Researcher: How does a nanobody grip helices where exposed hydrophobic side chains sit among charged and polar ones? That is the problem at this site on an ATP-cone domain-containing protein from Candidatus Curtissbacteria.

The target sequence is: MRLQVIKRDSSVEDFDQDKIARVVTAAGLKPSEGLDLAIRIGQWVQILEKSQITTYALREKIIEELQKVNPTVTQFYSQYEKQKDASS

The starting nanobody is: QVQLVESGGGLVQAGGSLRLSCAASGRTSSIQLTGWFRQAPGKEREIVGAILGSGGFTYYADSVRGRVTISRDYAQNTVYLQMNSLKPEDTAVYYCAALVGYLSSGSLRPSSFDYWGQGTQVTVSS

The predicted pose of the binder on its target:
Amino acid sequence: MRLQVIKRDSSVEDFDQDKIARVVTAAGLKPSEGLDLAIRIGQWVQILEKSQITTYALREKIIEELQKVNPTVTQFYSQYEKQKDASS
Amino acid sequence: QVQLVESGGGLVQAGGSLRLSCAASGRTSSIQLTGWFRQAPGKEREIVGAILGSGGFTYYADSVRGRVTISRDYAQNTVYLQMNSLKPEDTAVYYCAALVGYLSSGSLRPSSFDYWGQGTQVTVSS
């Protein structure tokens, strides 16, 4: 997995499937659901055949998959990601 | 193509510990998930736990009740199953398996895994 994620501040980090599993589980998914979602995101990334994506594109895909599993967790995840973007 | 070889099985007293190893070779970078399964005599093969192919995120079946830990050695392409507080009902053949395709419906069933090791026998005496 060699995909780079371009963050809002223009810094770059490697795509981290494990982090996705941890974050969505912390938002309320069961560990088995978090594992499954992380695998689905990794497989989607492979289909893209790109070297880079933005955090916005990654977040939108995570939200899309979360909505299929648990709408309440999706709201918590969205709020958490929105707060990370905000600087007040 | 992925090859998996389990090792570390054997006879152990109840209450004891055992560490199983799953050495992977071939296209190991294609592994999305490594799972540990077991099959006791007369029973269906069941999931024990799994570890994400890219990291340290793990899943454990309720039946093992916090008695197992799955870890990885990236340098050796090896996944471990540490089993503690072993009971006679843990007696089974233990298999490692690798998923390189899709995990259908979030199910961690044997049919979801593409490659399998030969199995290693664990026998827990009372």

Modeller: Every structure and outcome here is predicted, not measured. Numbering runs sequentially along each chain, without an antibody scheme. Initially, the binder's Leu33 in CDR1 and Leu52 in CDR2 cover target Leu35 and Ile39. CDR2 also hydrogen-bonds to target Gln17 and Asp18, while CDR3 reaches Asp36 and Gln43.

Researcher: What happens with isoleucine in place of Leu33 and glutamine in place of Tyr59?

Modeller: Predicted affinity falls sharply from the start. Leu33 lay against target Leu35 and Ile39, and Tyr59, in CDR2, against target Ser32. The variant has no reliable pose, and neither replacement can be blamed alone.

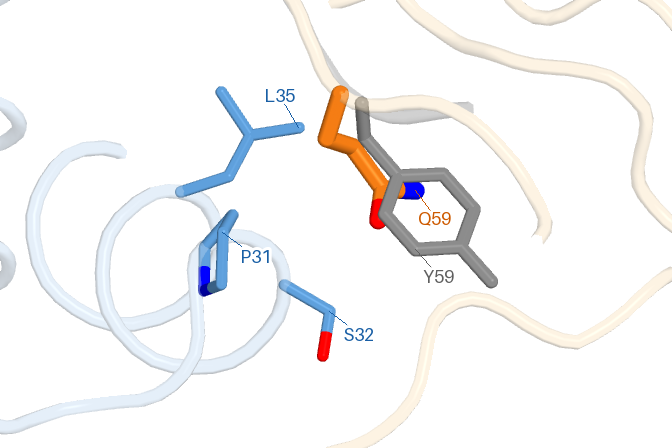
Glutamine in place of Tyr59, with the old side chain gray, the new one orange, and target Pro31, Ser32 and Leu35 blue. Dashes in these pictures mark polar contacts in a single prediction; a bond that most other predictions lack is treated as absent in the text.

Researcher: And serine in place of Tyr59?

Modeller: It outperforms the start in silico and becomes the best design so far. Serine keeps the contact with target Ser32, adds Pro31 and hydrogen-bonds to the Ser32 backbone. That well-placed hydroxyl may outweigh the lost packing between binder Tyr102 and target Gln43.

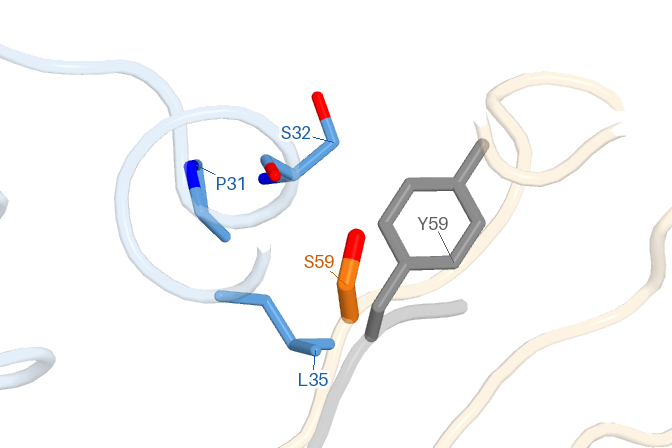
Serine in place of Tyr59, beside target Pro31, Ser32 and Leu35.

Researcher: Keeping Ser59, what about tyrosine in place of Leu52?

Modeller: Predicted affinity drops steeply. Leucine sat among target Gln17, Asp18, Leu35 and Ile39, whereas tyrosine gives no convincing complex. Its rigid ring may be too bulky for that space.

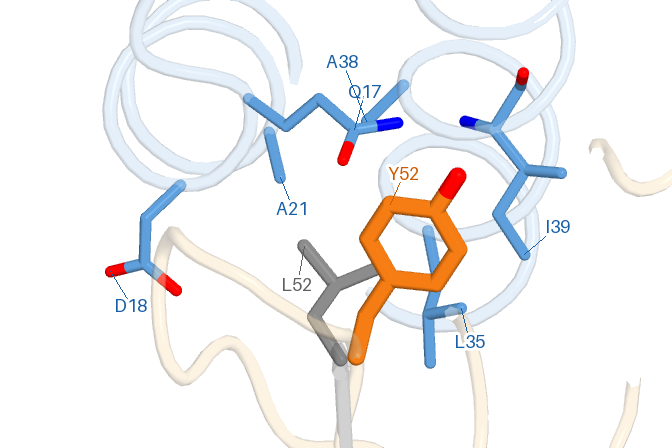
Tyrosine in place of Leu52, overlaid on the earlier pose near target Gln17, Asp18, Leu35 and Ile39.

Researcher: Leucine in place of Phe57, with aspartate in place of Ser105?

Modeller: The pair greatly underperforms the best design so far in silico, leaving the binding geometry uncertain. Phe57, in CDR2, touched target Ala21, Arg22, Thr25, Pro31 and Leu35, while Ser105, in CDR3, only grazed Asp36 and Arg40. Leucine may cover too little, or target Asp36 may repel the aspartate.

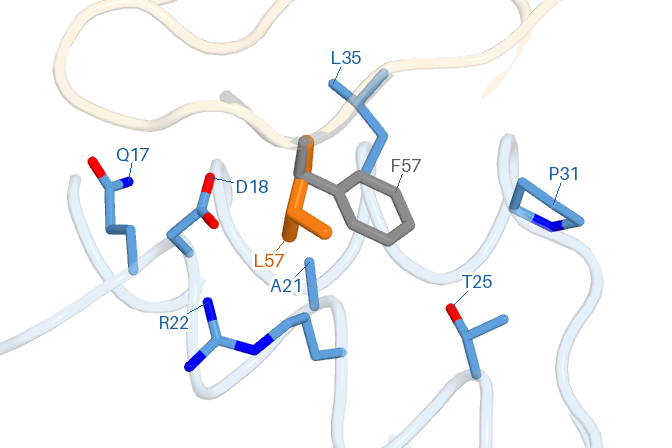
Leucine in place of Phe57, overlaid on the earlier pose near target Ala21, Arg22 and Leu35.

Researcher: How does leucine in place of Ser59 fare?

Modeller: Predicted affinity falls a long way. Leucine still meets target Pro31 and Ser32, but its side chain cannot hydrogen-bond to their backbone. Binder Gln32 also loses its bond to target Gln43. Packing alone seems a poor substitute.

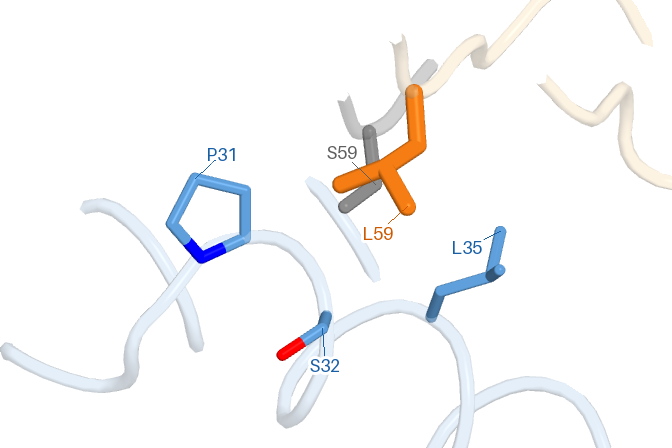
Leucine in place of Ser59, beside target Pro31, Ser32 and Leu35.

Researcher: And glutamate in place of Ser59?

Modeller: It underperforms heavily in silico, with no dependable pose. Serine's hydroxyl can donate a hydrogen bond, which a carboxylate cannot, so the longer, charged glutamate probably suits the backbone at target Ser32 poorly.

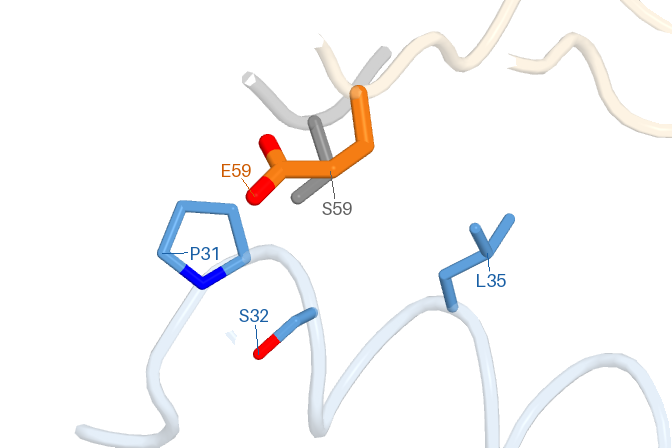
Glutamate in place of Ser59, beside target Pro31, Ser32 and Leu35.

Researcher: What does proline in place of Leu52 do?

Modeller: Predicted affinity plunges, and the nanobody cannot be placed with confidence. Proline probably cannot reach target Leu35 and Ile39 as leucine did, and its constrained backbone may distort CDR2.

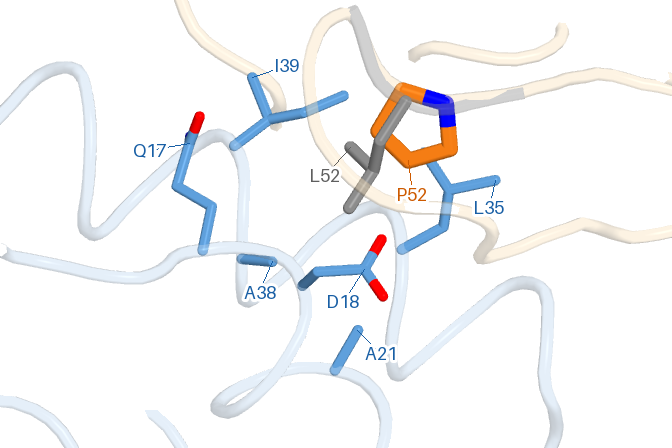
Proline in place of Leu52, overlaid on the earlier pose near target Gln17, Leu35 and Ile39.

Researcher: Glutamate in place of Phe57?

Modeller: That underperforms by a wide margin in silico, without a credible complex. The ring covered a largely nonpolar patch including target Ala21, Pro31 and Leu35. Burying a charge there is probably costly, even with target Arg22 nearby.

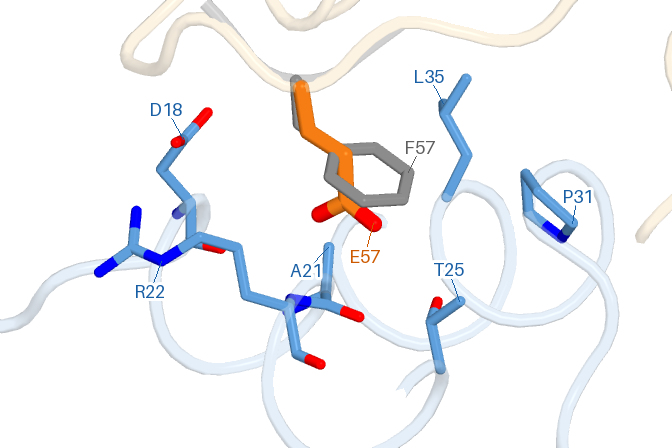
Glutamate in place of Phe57, overlaid on the earlier pose near target Ala21, Arg22 and Pro31.

Researcher: What about lysine in place of Leu52 and isoleucine in place of Leu103?

Modeller: Predicted affinity falls severely, and no trustworthy pose emerges. Leu103, in CDR3, rested on target Asp36 and Ile39, its backbone bonding to Gln43. Lysine may bring charge against target Leu35 and Ile39, or isoleucine's branching may disturb CDR3. This variant cannot separate the two.

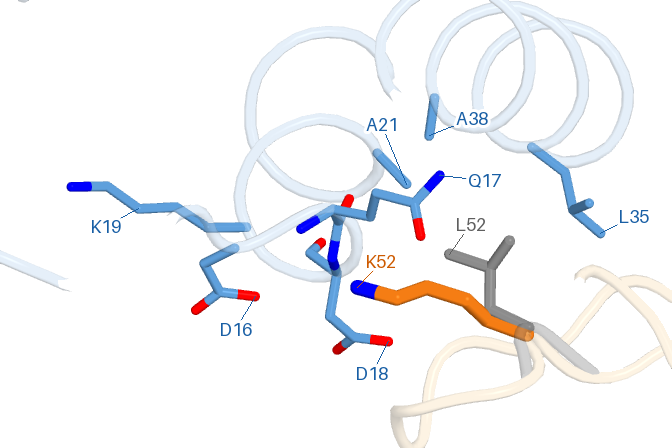
Lysine in place of Leu52, overlaid on the earlier pose near target Gln17, Asp18 and Leu35.

Researcher: Leucine in place of Tyr102, with tyrosine in place of Leu108?

Modeller: Predicted affinity rises, and both CDR3 replacements join Ser59 in the best design so far. Position 102 only brushes target Gln43 before and after, while Tyr108 settles against target Ser32, which leucine scarcely reached. Binder Leu99 gains contact with target Ile39, and binder Ser107 hydrogen-bonds to target Asp36 through backbone and side chain. The loop may sit better overall, though neither replacement earns sole credit.

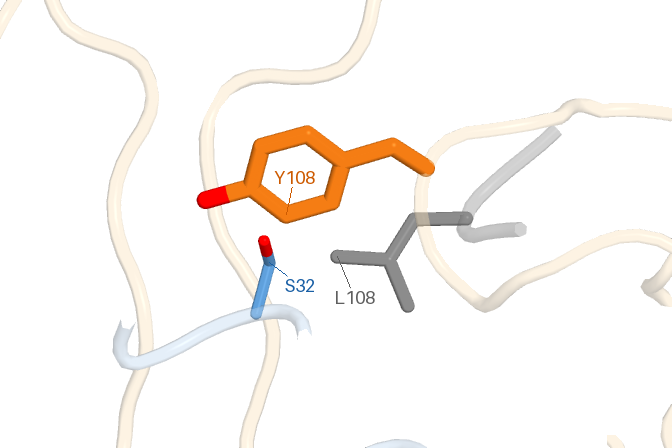
Tyrosine in place of Leu108, beside target Ser32.

Researcher: On that design, asparagine in place of Gly55?

Modeller: It underperforms greatly in silico and has no reliable pose. This CDR2 glycine hardly touched target Asp18, so its contacts do not explain the loss. Perhaps the turn needs glycine's flexibility or small size.

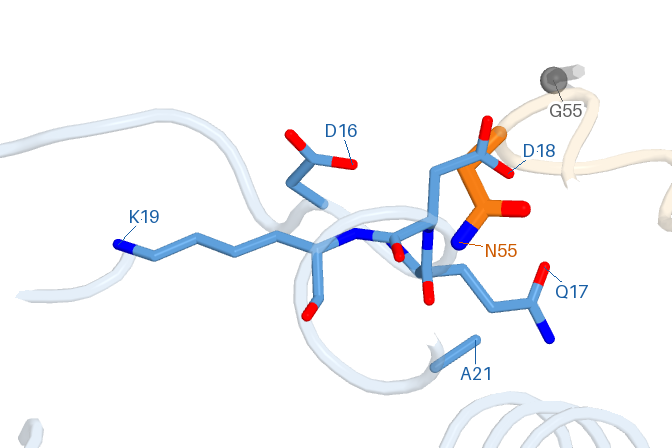
Asparagine in place of Gly55, overlaid on the earlier pose near target Asp16, Gln17 and Asp18.

Researcher: Methionine in place of Leu52?

Modeller: Predicted affinity is about level, so leucine stays. Methionine keeps leucine's partners and adds target Ala21 and Ala38. Elsewhere, binder Leu33 and Leu99 lose target Ile39, and packing against target Ser32 passes from Tyr108 to Ser59. A flexible hydrophobic chain appears to fit, with gains and losses perhaps cancelling.

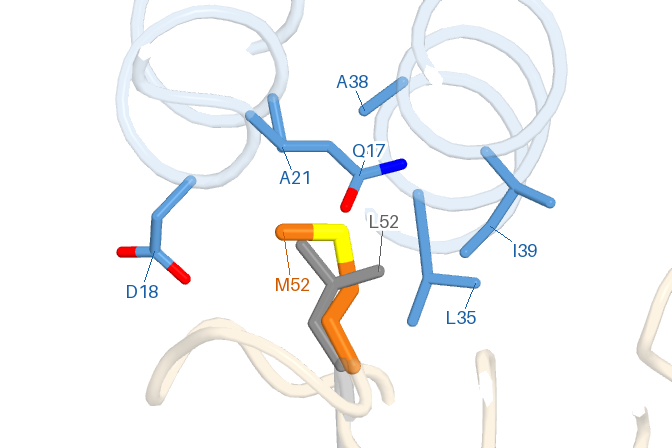
Methionine in place of Leu52, among target Ala21, Leu35, Ala38 and Ile39.

Researcher: How about aspartate in place of Phe57?

Modeller: Predicted affinity falls far below that of the best design so far, with no clear placement. Short, charged aspartate probably cannot replace the ring's coverage of target Ala21, Arg22, Pro31 and Leu35, consistent with the glutamate result.

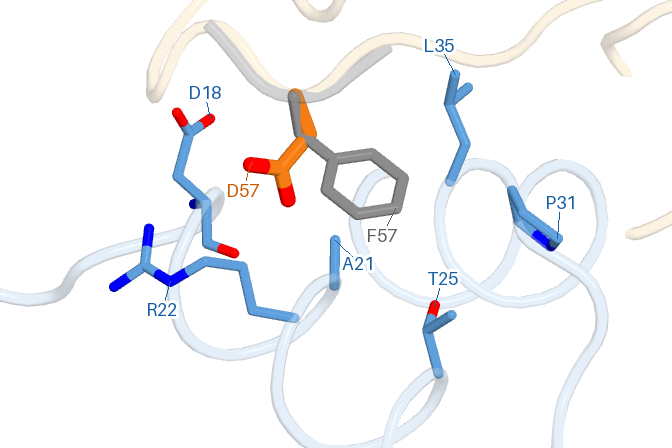
Aspartate in place of Phe57, overlaid on the earlier pose near target Ala21, Arg22 and Leu35.

Researcher: Phenylalanine in place of Thr58?

Modeller: It underperforms badly in silico, and its pose is uncertain. Threonine only skimmed target Pro31, so lost contacts offer little explanation. A large ring might disrupt CDR2 between binder Phe57 and Ser59.

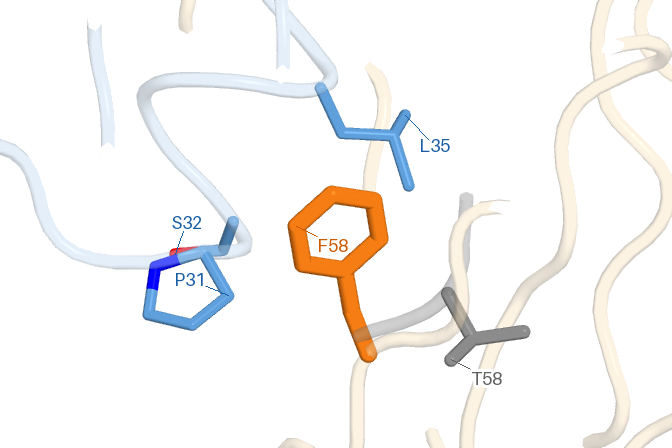
Phenylalanine in place of Thr58, overlaid on the earlier pose near target Pro31, Ser32 and Leu35.

Researcher: Tyrosine in place of Ser54, together with leucine in place of Phe57?

Modeller: Predicted affinity falls sharply, with no convincing complex. Ser54 hydrogen-bonded to target Gln17, and Phe57 covered the patch around target Ala21 and Leu35. Crowding by tyrosine or loss of the phenylalanine ring could be responsible. Both variants containing Leu57 fare poorly, but neither isolates it.

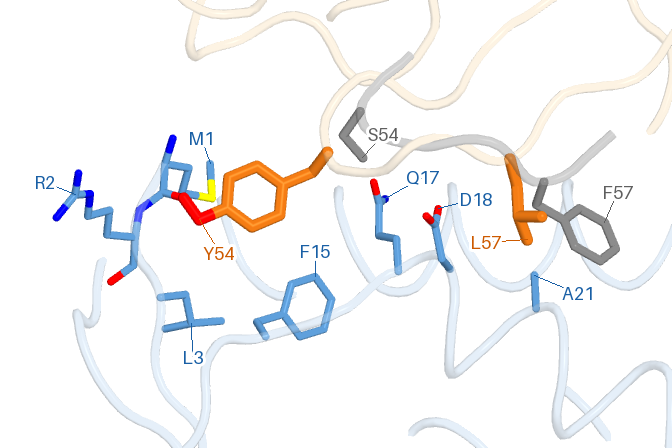
Leucine in place of Phe57 and tyrosine in place of Ser54, near target Gln17, Asp18 and Ala21.

Researcher: And arginine in place of Gly106?

Modeller: This outperforms the best design so far in silico and is kept. The CDR3 glycine scarcely met target Asp36, whereas arginine forms a salt bridge with it. Binder Phe57 also regains target Thr25. These gains apparently outweigh the like charge of nearby target Arg40 and the loss of Tyr108's packing against target Ser32.

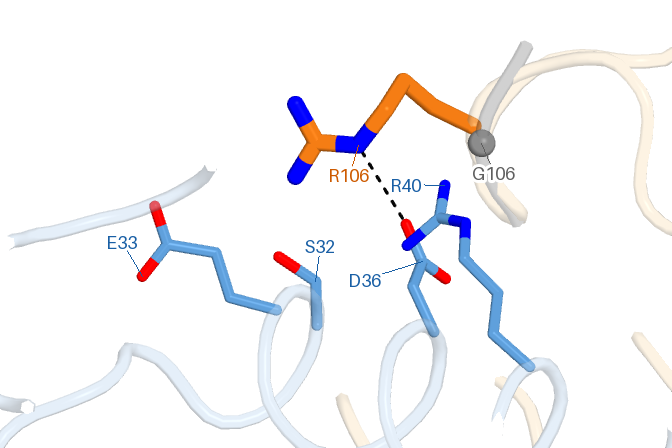
Arginine in place of Gly106, near target Ser32, Glu33, Asp36 and Arg40.

Researcher: Which design is best overall?

Modeller: The one carrying Ser59, Leu102, Arg106 and Tyr108. It far outperforms the start in silico, and its interface is confidently predicted.

Its sequence is: QVQLVESGGGLVQAGGSLRLSCAASGRTSSIQLTGWFRQAPGKEREIVGAILGSGGFTSYADSVRGRVTISRDYAQNTVYLQMNSLKPEDTAVYYCAALVGLLSSRSYRPSSFDYWGQGTQVTVSS

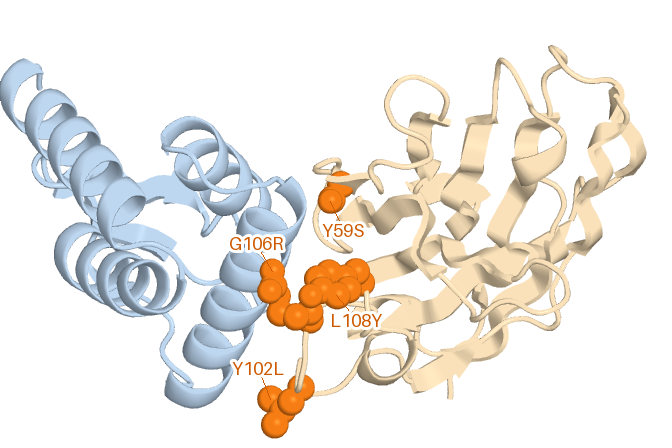
The final complex, with the target pale blue, the binder pale orange and side chains that differ from the start as orange spheres.

Researcher: What does this target want from a binder?

Modeller: The predictions favor a hydrophobic center ringed by polar contacts. Binder Leu33, Leu52, Leu99 and Leu103 together cover target Leu35 and Ile39. Position 52 suits leucine or methionine, and position 57 favors phenylalanine, spanning target Ala21, Arg22, Thr25, Pro31 and Leu35.

Around that center, they favor serine at binder position 59, bonding to the target Ser32 backbone, and arginine at 106, joining Ser107 at target Asp36. Leu102 and Tyr108 are supported only as a pair. The modelled interface also has binder Ser54 bonding to target Gln17 and Asp18, the backbone of binder positions 55 to 57 holding Asp18, and binder Gln32 and the CDR3 backbone holding target Gln43.

The predictions argue against tyrosine or proline at binder position 52, acids at 57, and leucine or glutamate at 59. They also disfavor asparagine at 55 and phenylalanine at 58, where the original residues hardly touched the target but may preserve the shape of CDR2.